# Reshaping a nanobody against ribosomal protein uL29

The starting design is a nanobody (VHH) lying along a helix of uL29, a protein of the bacterial large ribosomal subunit.

Target sequence: MKVTELRNYTDDELKRLLEEKKRRLMELRFQHAMGQLRNTSLIEETKRDIARVKTILRERELGIRR

Starting nanobody: QVQLVESGGGLVQAGGSLRLSCAASGFTSRNYLLHWYRQAPGKEREWVAAIMAANGDTHYADSVKGRFTISRDNAKNTVYLQMNSLKPEDTAVYYCNVLEAKSGGRFEEYWGQGTQVTVSS

A model of the two together, with the target as the first chain:
């Protein structure tokens, strides 16, 4: 997801999205371990989305925006 | 027939601990991903933690990381959720959920009935 799109989400929406992405990451890793994940770049893509959401939430918690 | 039975819920004071169990039976393979979810009254069900049964890899929601530990006992086909430093906000019905890998690249999903956890202040 694009960072600019994520910045329009409320804190509650971002927290829900973060947990959904973490759950999805575990499911992708499970699919990969079972030999059923064709597009392995989805794992790294999901990790990056998690990092983006965490960064935005941290910036709002500290009152910092760049 | 696949069955998941949660147990170990109860009433506990804030700061206390509980250990939940999810006993799994009826699976045709050991290749499954087990999640714990919880649902408080009036809220959407939220994901708590996950473990891959085959290799023991674990993941946690940020709200419980450092306080909850998911583990497994392969001999008993049982997964545990050790819940420490409990807070009133942890009050919910806790469900185990299993995603089982089937032949042909298919997955089946199973849910338990839930066990109540109540944390008083």
């Amino acid at each position: 997801m694009k960072v600019t799109e994520l910045r329009n989400y409320t804190d509650d929406e971002l927290k829900r999205l973060l947990e959904e992405k973490k759950r999805r990451l575990m499911e992708l890793r499970f699919q990969h371990a079972m030999g059923q994940l064709r597009n392995t770049s989805l794992i790294e893509e999901t990790k990056r989305d998690i990092a983006r959401v965490k960064t935005i939430l941290r910036e709002r918690e500290l009152g910092i925006r760049r | 027939q696949v069955q998941l039975v949660e147990s170990g819920g109860g009433l506990v004071q804030a700061g206390g601990s509980l250990r939940l169990s999810c006993a799994a039976s009826g699976f045709t393979s050991r290749n499954y991903l087990l999640h714990w979810y919880r649902q408080a009254p009036g809220k959407e069900r939220e994901w708590v933690a996950a473990i891959m049964a085959a290799n023991g890899d674990t993941h946690y929601a940020d709200s419980v990381k450092g306080r909850f530990t998911i583990s497994r006992d392969n001999a008993k086909n049982t997964v545990y959720l050790q819940m420490n430093s409990l807070k009133p906000e942890d009050t919910a019905v806790y469900y185990c959920n299993v995603l089982e890998a089937k032949s042909g690249g298919r997955f089946e999903e199973y849910w338990g009935q839930g066990t109540q956890v109540t944390v008083s202040s």

Numbering is sequential along each chain and follows no antibody scheme. Binder residues L33, A50, M52, H59, L99 and F107 gather around the target's hydrophobic M26 and F30, while the binder's N31 and A101 meet target M34. Farther along, framework residues Y37 and W47 rest against target R23, and binder D62 forms a salt bridge with target K22.

Nothing here is measured: the structures come from a prediction model, and every effect on binding comes from its scoring of the interface. Each variant is made from, and compared with, the incumbent, the best design so far.

## G105->A

Binder G105, in CDR3, only grazes target Q36. What does adding a methyl group do?

The prediction hardly moves, and the starting design remains the incumbent. Alanine does rest against Q36, but this small contact with a target loop seems to add little.

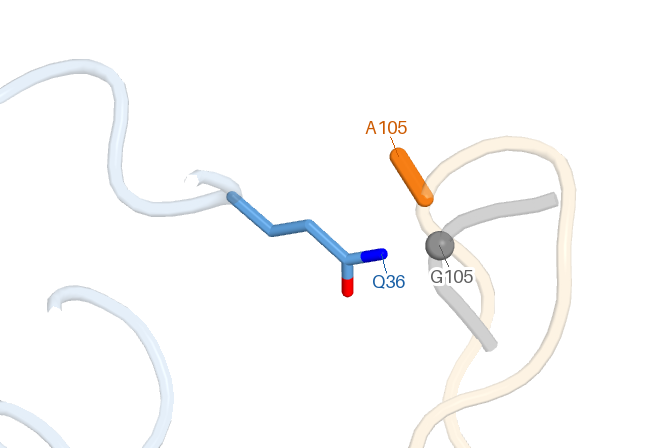
G105->A beside target Q36, with the old side chain in gray, the new one in orange and the target in blue. Throughout, dashed lines are the polar contacts of just the one model drawn; the text goes by what most predictions agree on, which may be fewer bonds.

## L99->V

In CDR3, binder L99 lies against target E27 and F30. How does a shorter side chain fare?

The modelled interface improves greatly, and this variant becomes the incumbent. V99 keeps F30 and releases E27. Elsewhere, binder H35 now meets E27, binder H59 reaches target K22, and binder Y60 gains a backbone hydrogen bond with K22. The smaller valine probably relieves crowding and lets the nanobody settle along the helix.

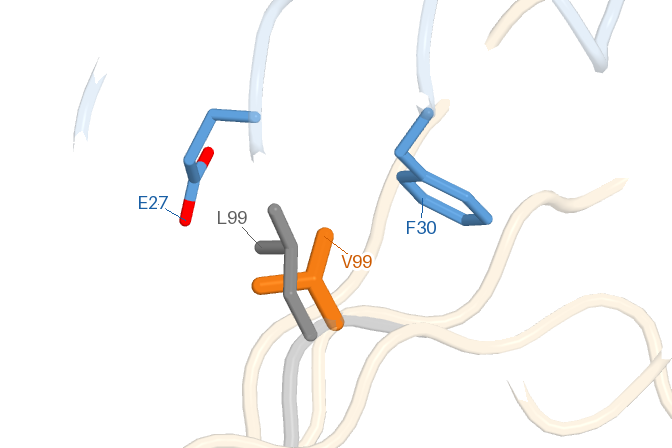
L99->V with target E27 and F30.

## I51->R

Binder I51, in CDR2, brushes target M26. Does a long, positively charged side chain change anything?

The variant is about level by the score and is not kept. Arginine also just brushes M26, so the position is probably peripheral. Binder M52 loses its contact with M26 and binder K65 nears the target's like-charged K54, with no evident net cost.

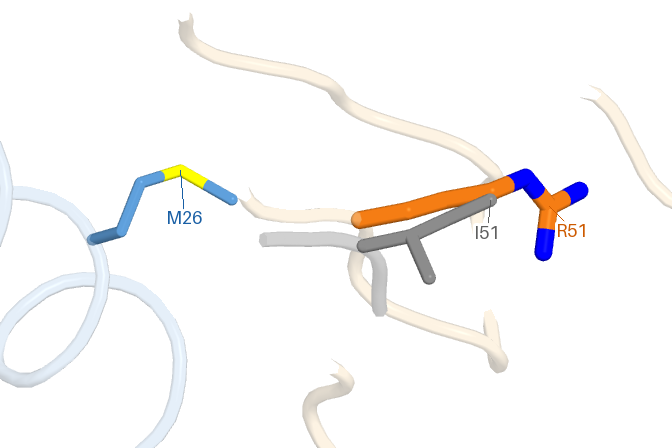
I51->R near target M26.

## M52->I

Binder M52, in CDR2, contacts target M26, R29 and F30. What happens with isoleucine?

This variant comes out ahead in the prediction and takes over as incumbent. I52 touches the same residues, so the contacts alone do not explain the gain. A compact, branched side chain may fill the space while giving up less freedom than flexible methionine.

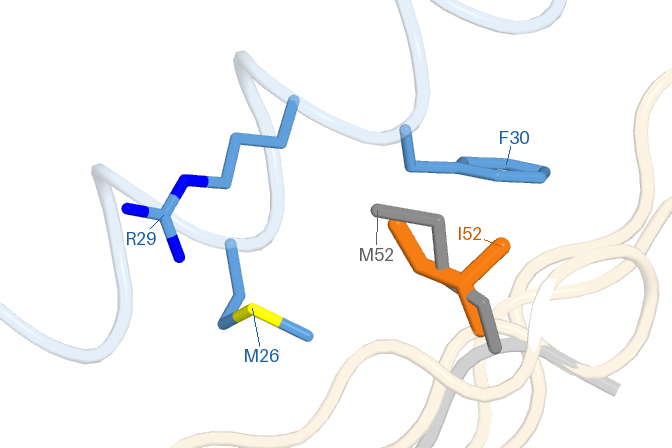
M52->I with target M26, R29 and F30.

## G105->A alongside V99 and I52

Binder G105 still sits at the fringe of target Q36. Does alanine matter in this new setting?

The modelled interaction is essentially unchanged, so glycine stays. This time A105 scarcely reaches Q36, consistent with a position at the rim of the interface.

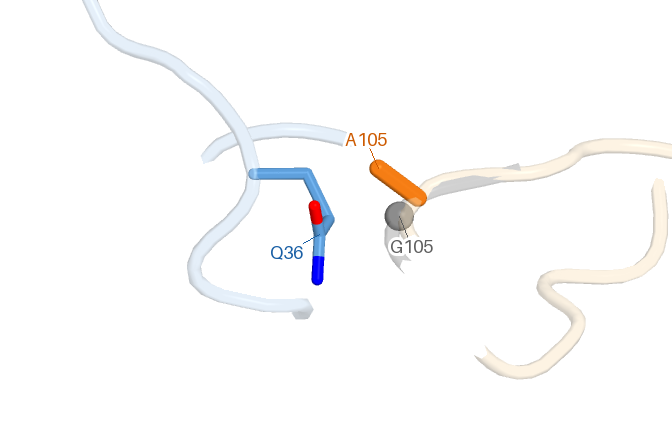
G105->A next to target Q36.

## L33->N

Binder L33, in CDR1, nestles among target M26, E27 and F30. What follows from a polar residue of similar size?

The modelled interface deteriorates sharply, and the incumbent stands. The nanobody can no longer be placed with confidence, so new contacts cannot be described. An amide probably cannot reproduce leucine's close, nonpolar fit against M26 and F30.

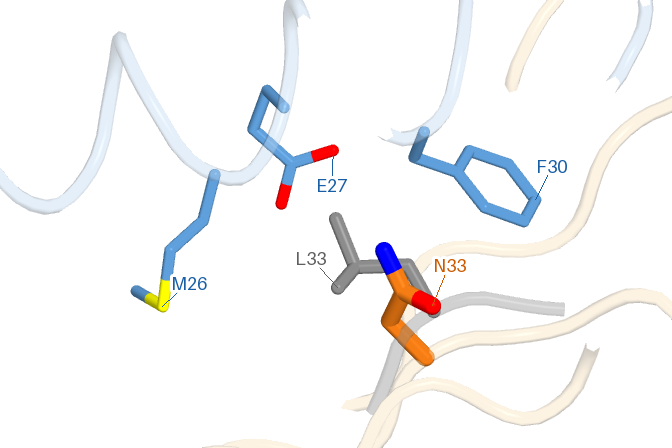
L33->N with target M26, E27 and F30.

## L33->I

How does leucine's isomer, isoleucine, do in place of binder L33 against target M26, E27 and F30?

It is far inferior by the score, and leucine is retained. No reliable binding arrangement emerges. Isoleucine is just as hydrophobic but branches closer to the backbone, which suggests that this site is sensitive to shape.

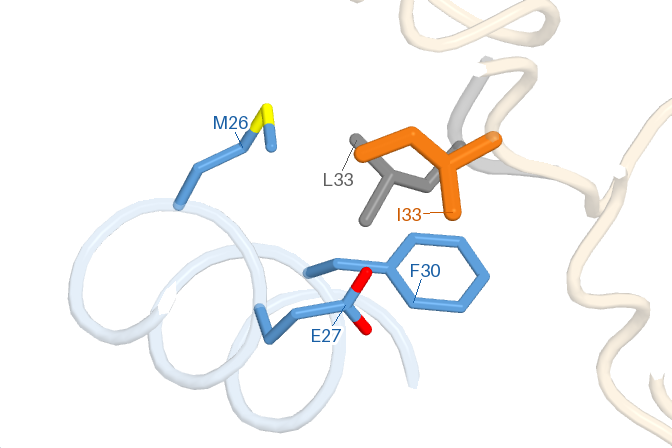
L33->I beside target M26, E27 and F30.

## F107->H

Binder F107, in CDR3, leans on target F30, Q31 and Q36. What does a smaller, more polar ring do?

The modelled interaction gets weaker, so the substitution is dropped. H107 keeps F30 and hydrogen-bonds to Q36 but leaves Q31. Binder H35 also loses its packing against target E27, as does binder V99 against F30. The hydrogen bond apparently cannot repay the loss of broader packing.

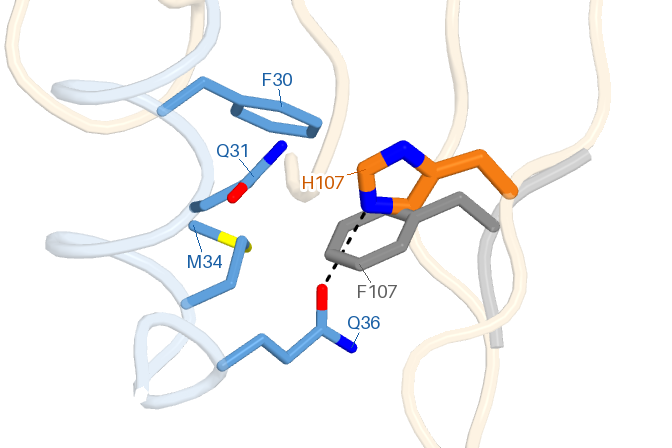
F107->H with target F30, Q31, M34 and Q36.

## Y32->W

Binder Y32, in CDR1, makes only glancing contact with target F30. Does a larger aromatic ring make a difference?

The two designs roughly tie in the prediction, and tyrosine stays. W32 engages F30 just as faintly, so its extra surface seems to go unused.

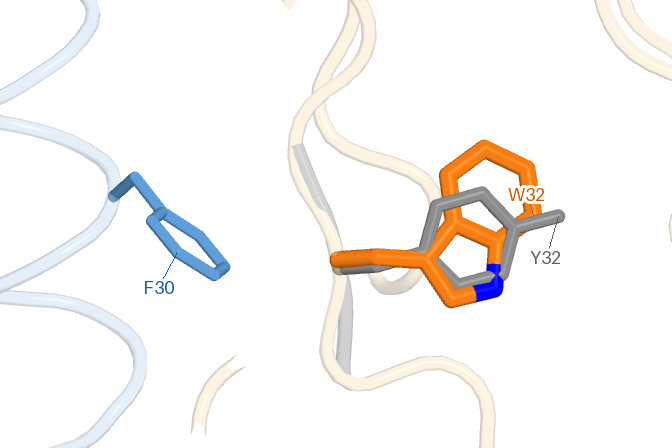
Y32->W near target F30.

## L33->Q

What if binder L33, seated against target M26, E27 and F30, becomes the longer, more flexible glutamine?

The variant falls far behind in the prediction and is set aside. Its position on the target is uncertain. Flexibility presumably does not compensate for a polar tip where leucine's branched hydrocarbon end fits.

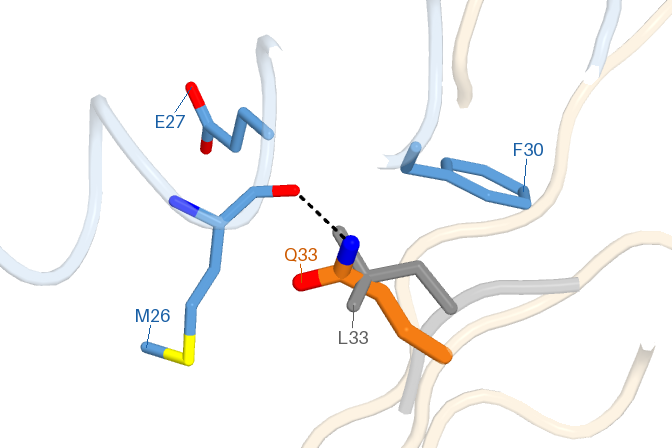
L33->Q with target M26, E27 and F30.

## L33->V

Binder L33 spans target M26, E27 and F30. How does shortening it to valine work out?

The modelled interaction gets much weaker, leaving the incumbent in place. There is no trustworthy pose to inspect, but valine may lack the reach and shape this site requires. The same substitution helps at binder position 99, which shows how much the surroundings matter.

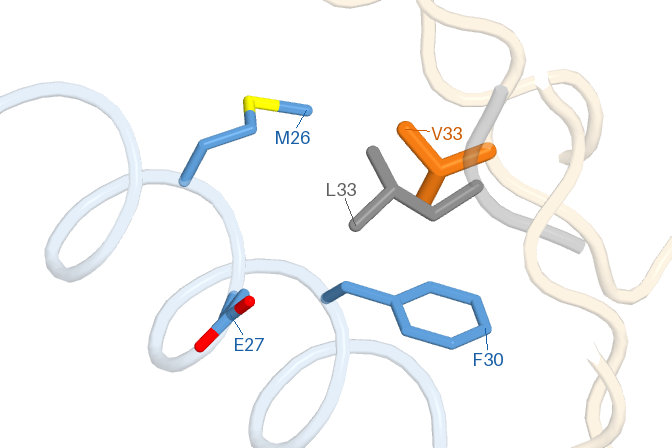
L33->V beside target M26, E27 and F30.

## E100->K

Binder E100, in CDR3, hardly touches target F30. What comes of reversing its charge?

By the score there is little difference, and glutamate remains. K100 has no consistent contact with the target, which probably explains why its charge matters so little. Binder H35 loses its packing against target E27 without a clear penalty.

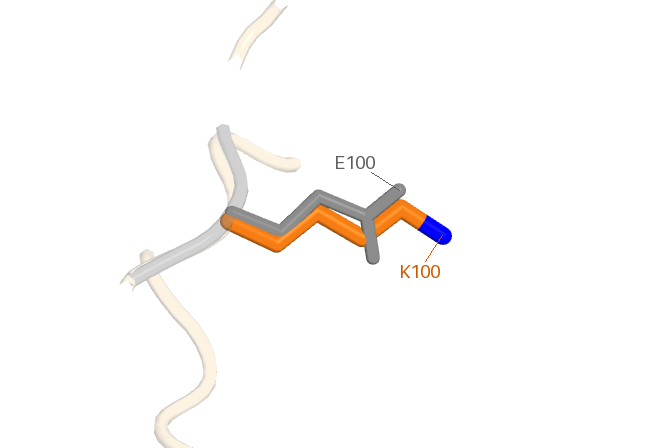
E100->K, with no target residue close enough to be drawn.

## Y32->R

Binder Y32 only skims target F30. What happens when its ring gives way to arginine?

The modelled interface deteriorates severely, and the variant is discarded. R32 still skims F30, but binder H35 loses both its hydrogen bond and its packing with target E27, and binder V99 parts from F30. Since tryptophan is tolerated here, an aromatic ring may support the loops that make those contacts.

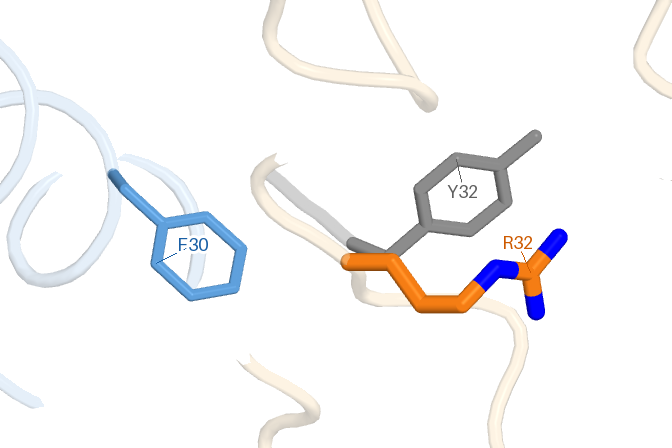
Y32->R near target F30.

## L33->F

How does a bulkier hydrophobic residue, phenylalanine, suit the place binder L33 occupies against target M26, E27 and F30?

It comes out far behind in the prediction, so L33 is kept. The model finds no dependable placement for the nanobody. The ring is probably too large and flat for a space that appears closely matched to leucine.

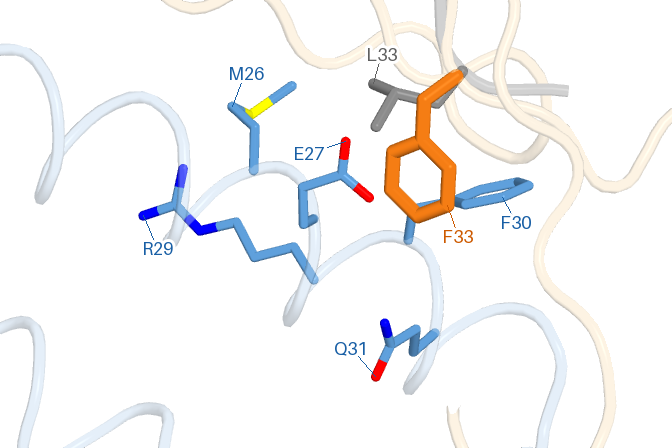
L33->F laid onto the earlier design's pose, with target M26, E27, R29, F30 and Q31.

## H59->E

Binder H59, in CDR2, rests against target K22 and M26. What does a negative charge do here?

The variant is superior by the score and becomes the incumbent. E59 keeps both contacts, and its carboxylate plausibly complements the positive K22. Binder D62 also leaves the like-charged target E19, giving up a backbone hydrogen bond. However, binder E46 now approaches E19 and binder K65 approaches K22, both like-charge pairings, so the electrostatic explanation is tentative.

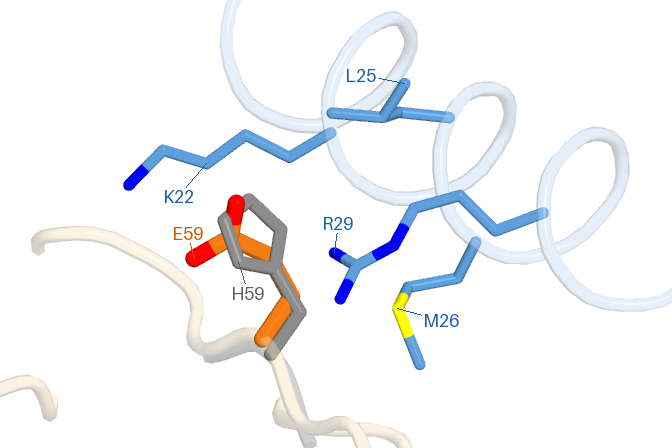
H59->E with target K22, L25, M26 and R29.

## I52->F

Binder I52 fits against target M26, R29 and F30. What is the effect of an aromatic ring?

The modelled interaction gets weaker, and isoleucine stays. F52 keeps F30 but trades M26 and R29 for target A33 and M34, while binder F107 also reaches M34. The ring seems too bulky for the original niche, and its new contacts apparently do not make up for leaving it.

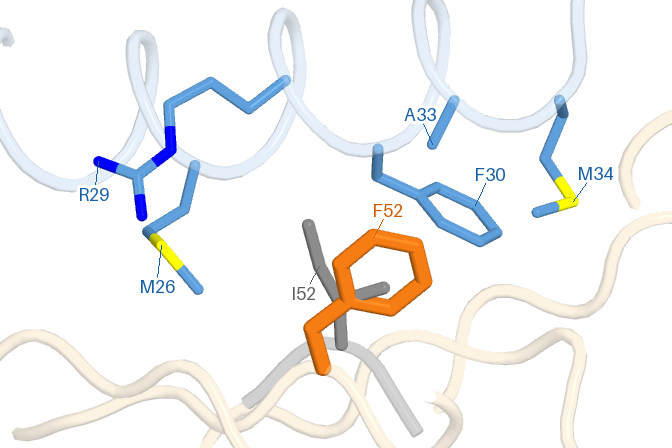
I52->F with target M26, R29, F30, A33 and M34.

## M52->I/H59->E/L99->V

The best design overall carries these three substitutions and comes out far ahead of the start in the prediction, with a confidently modelled interface.

Final nanobody: QVQLVESGGGLVQAGGSLRLSCAASGFTSRNYLLHWYRQAPGKEREWVAAIIAANGDTEYADSVKGRFTISRDNAKNTVYLQMNSLKPEDTAVYYCNVVEAKSGGRFEEYWGQGTQVTVSS

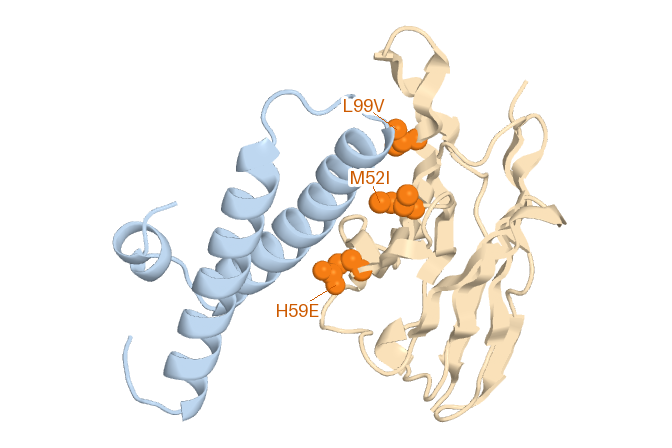
The final complex, with the target in pale blue, the binder in pale orange and the side chains from M52->I/H59->E/L99->V as orange spheres.

## What uL29 wants from a binder

The predictions favor closely fitted hydrophobic side chains around target M26 and F30. On the binder, that means leucine at 33, compact isoleucine at 52, small valine at 99 and phenylalanine at 107. An aromatic residue at binder position 32 appears to support this core indirectly.

Around the core, the favored design hydrogen-bonds to target E27 through binder H35. It meets target K22 with the binder's acidic E59, a salt bridge from D62 and a backbone hydrogen bond from Y60. Binder Y37 and W47 cover target R23, while binder N31 and A101 cover target M34, though no substitution tests these four.

The predictions argue against replacing binder L33, even with a close relative, and against arginine at 32, phenylalanine at 52 or histidine at 107. The substitutions tried at the binder's peripheral positions 51, 100 and 105 offer no clear predicted gain.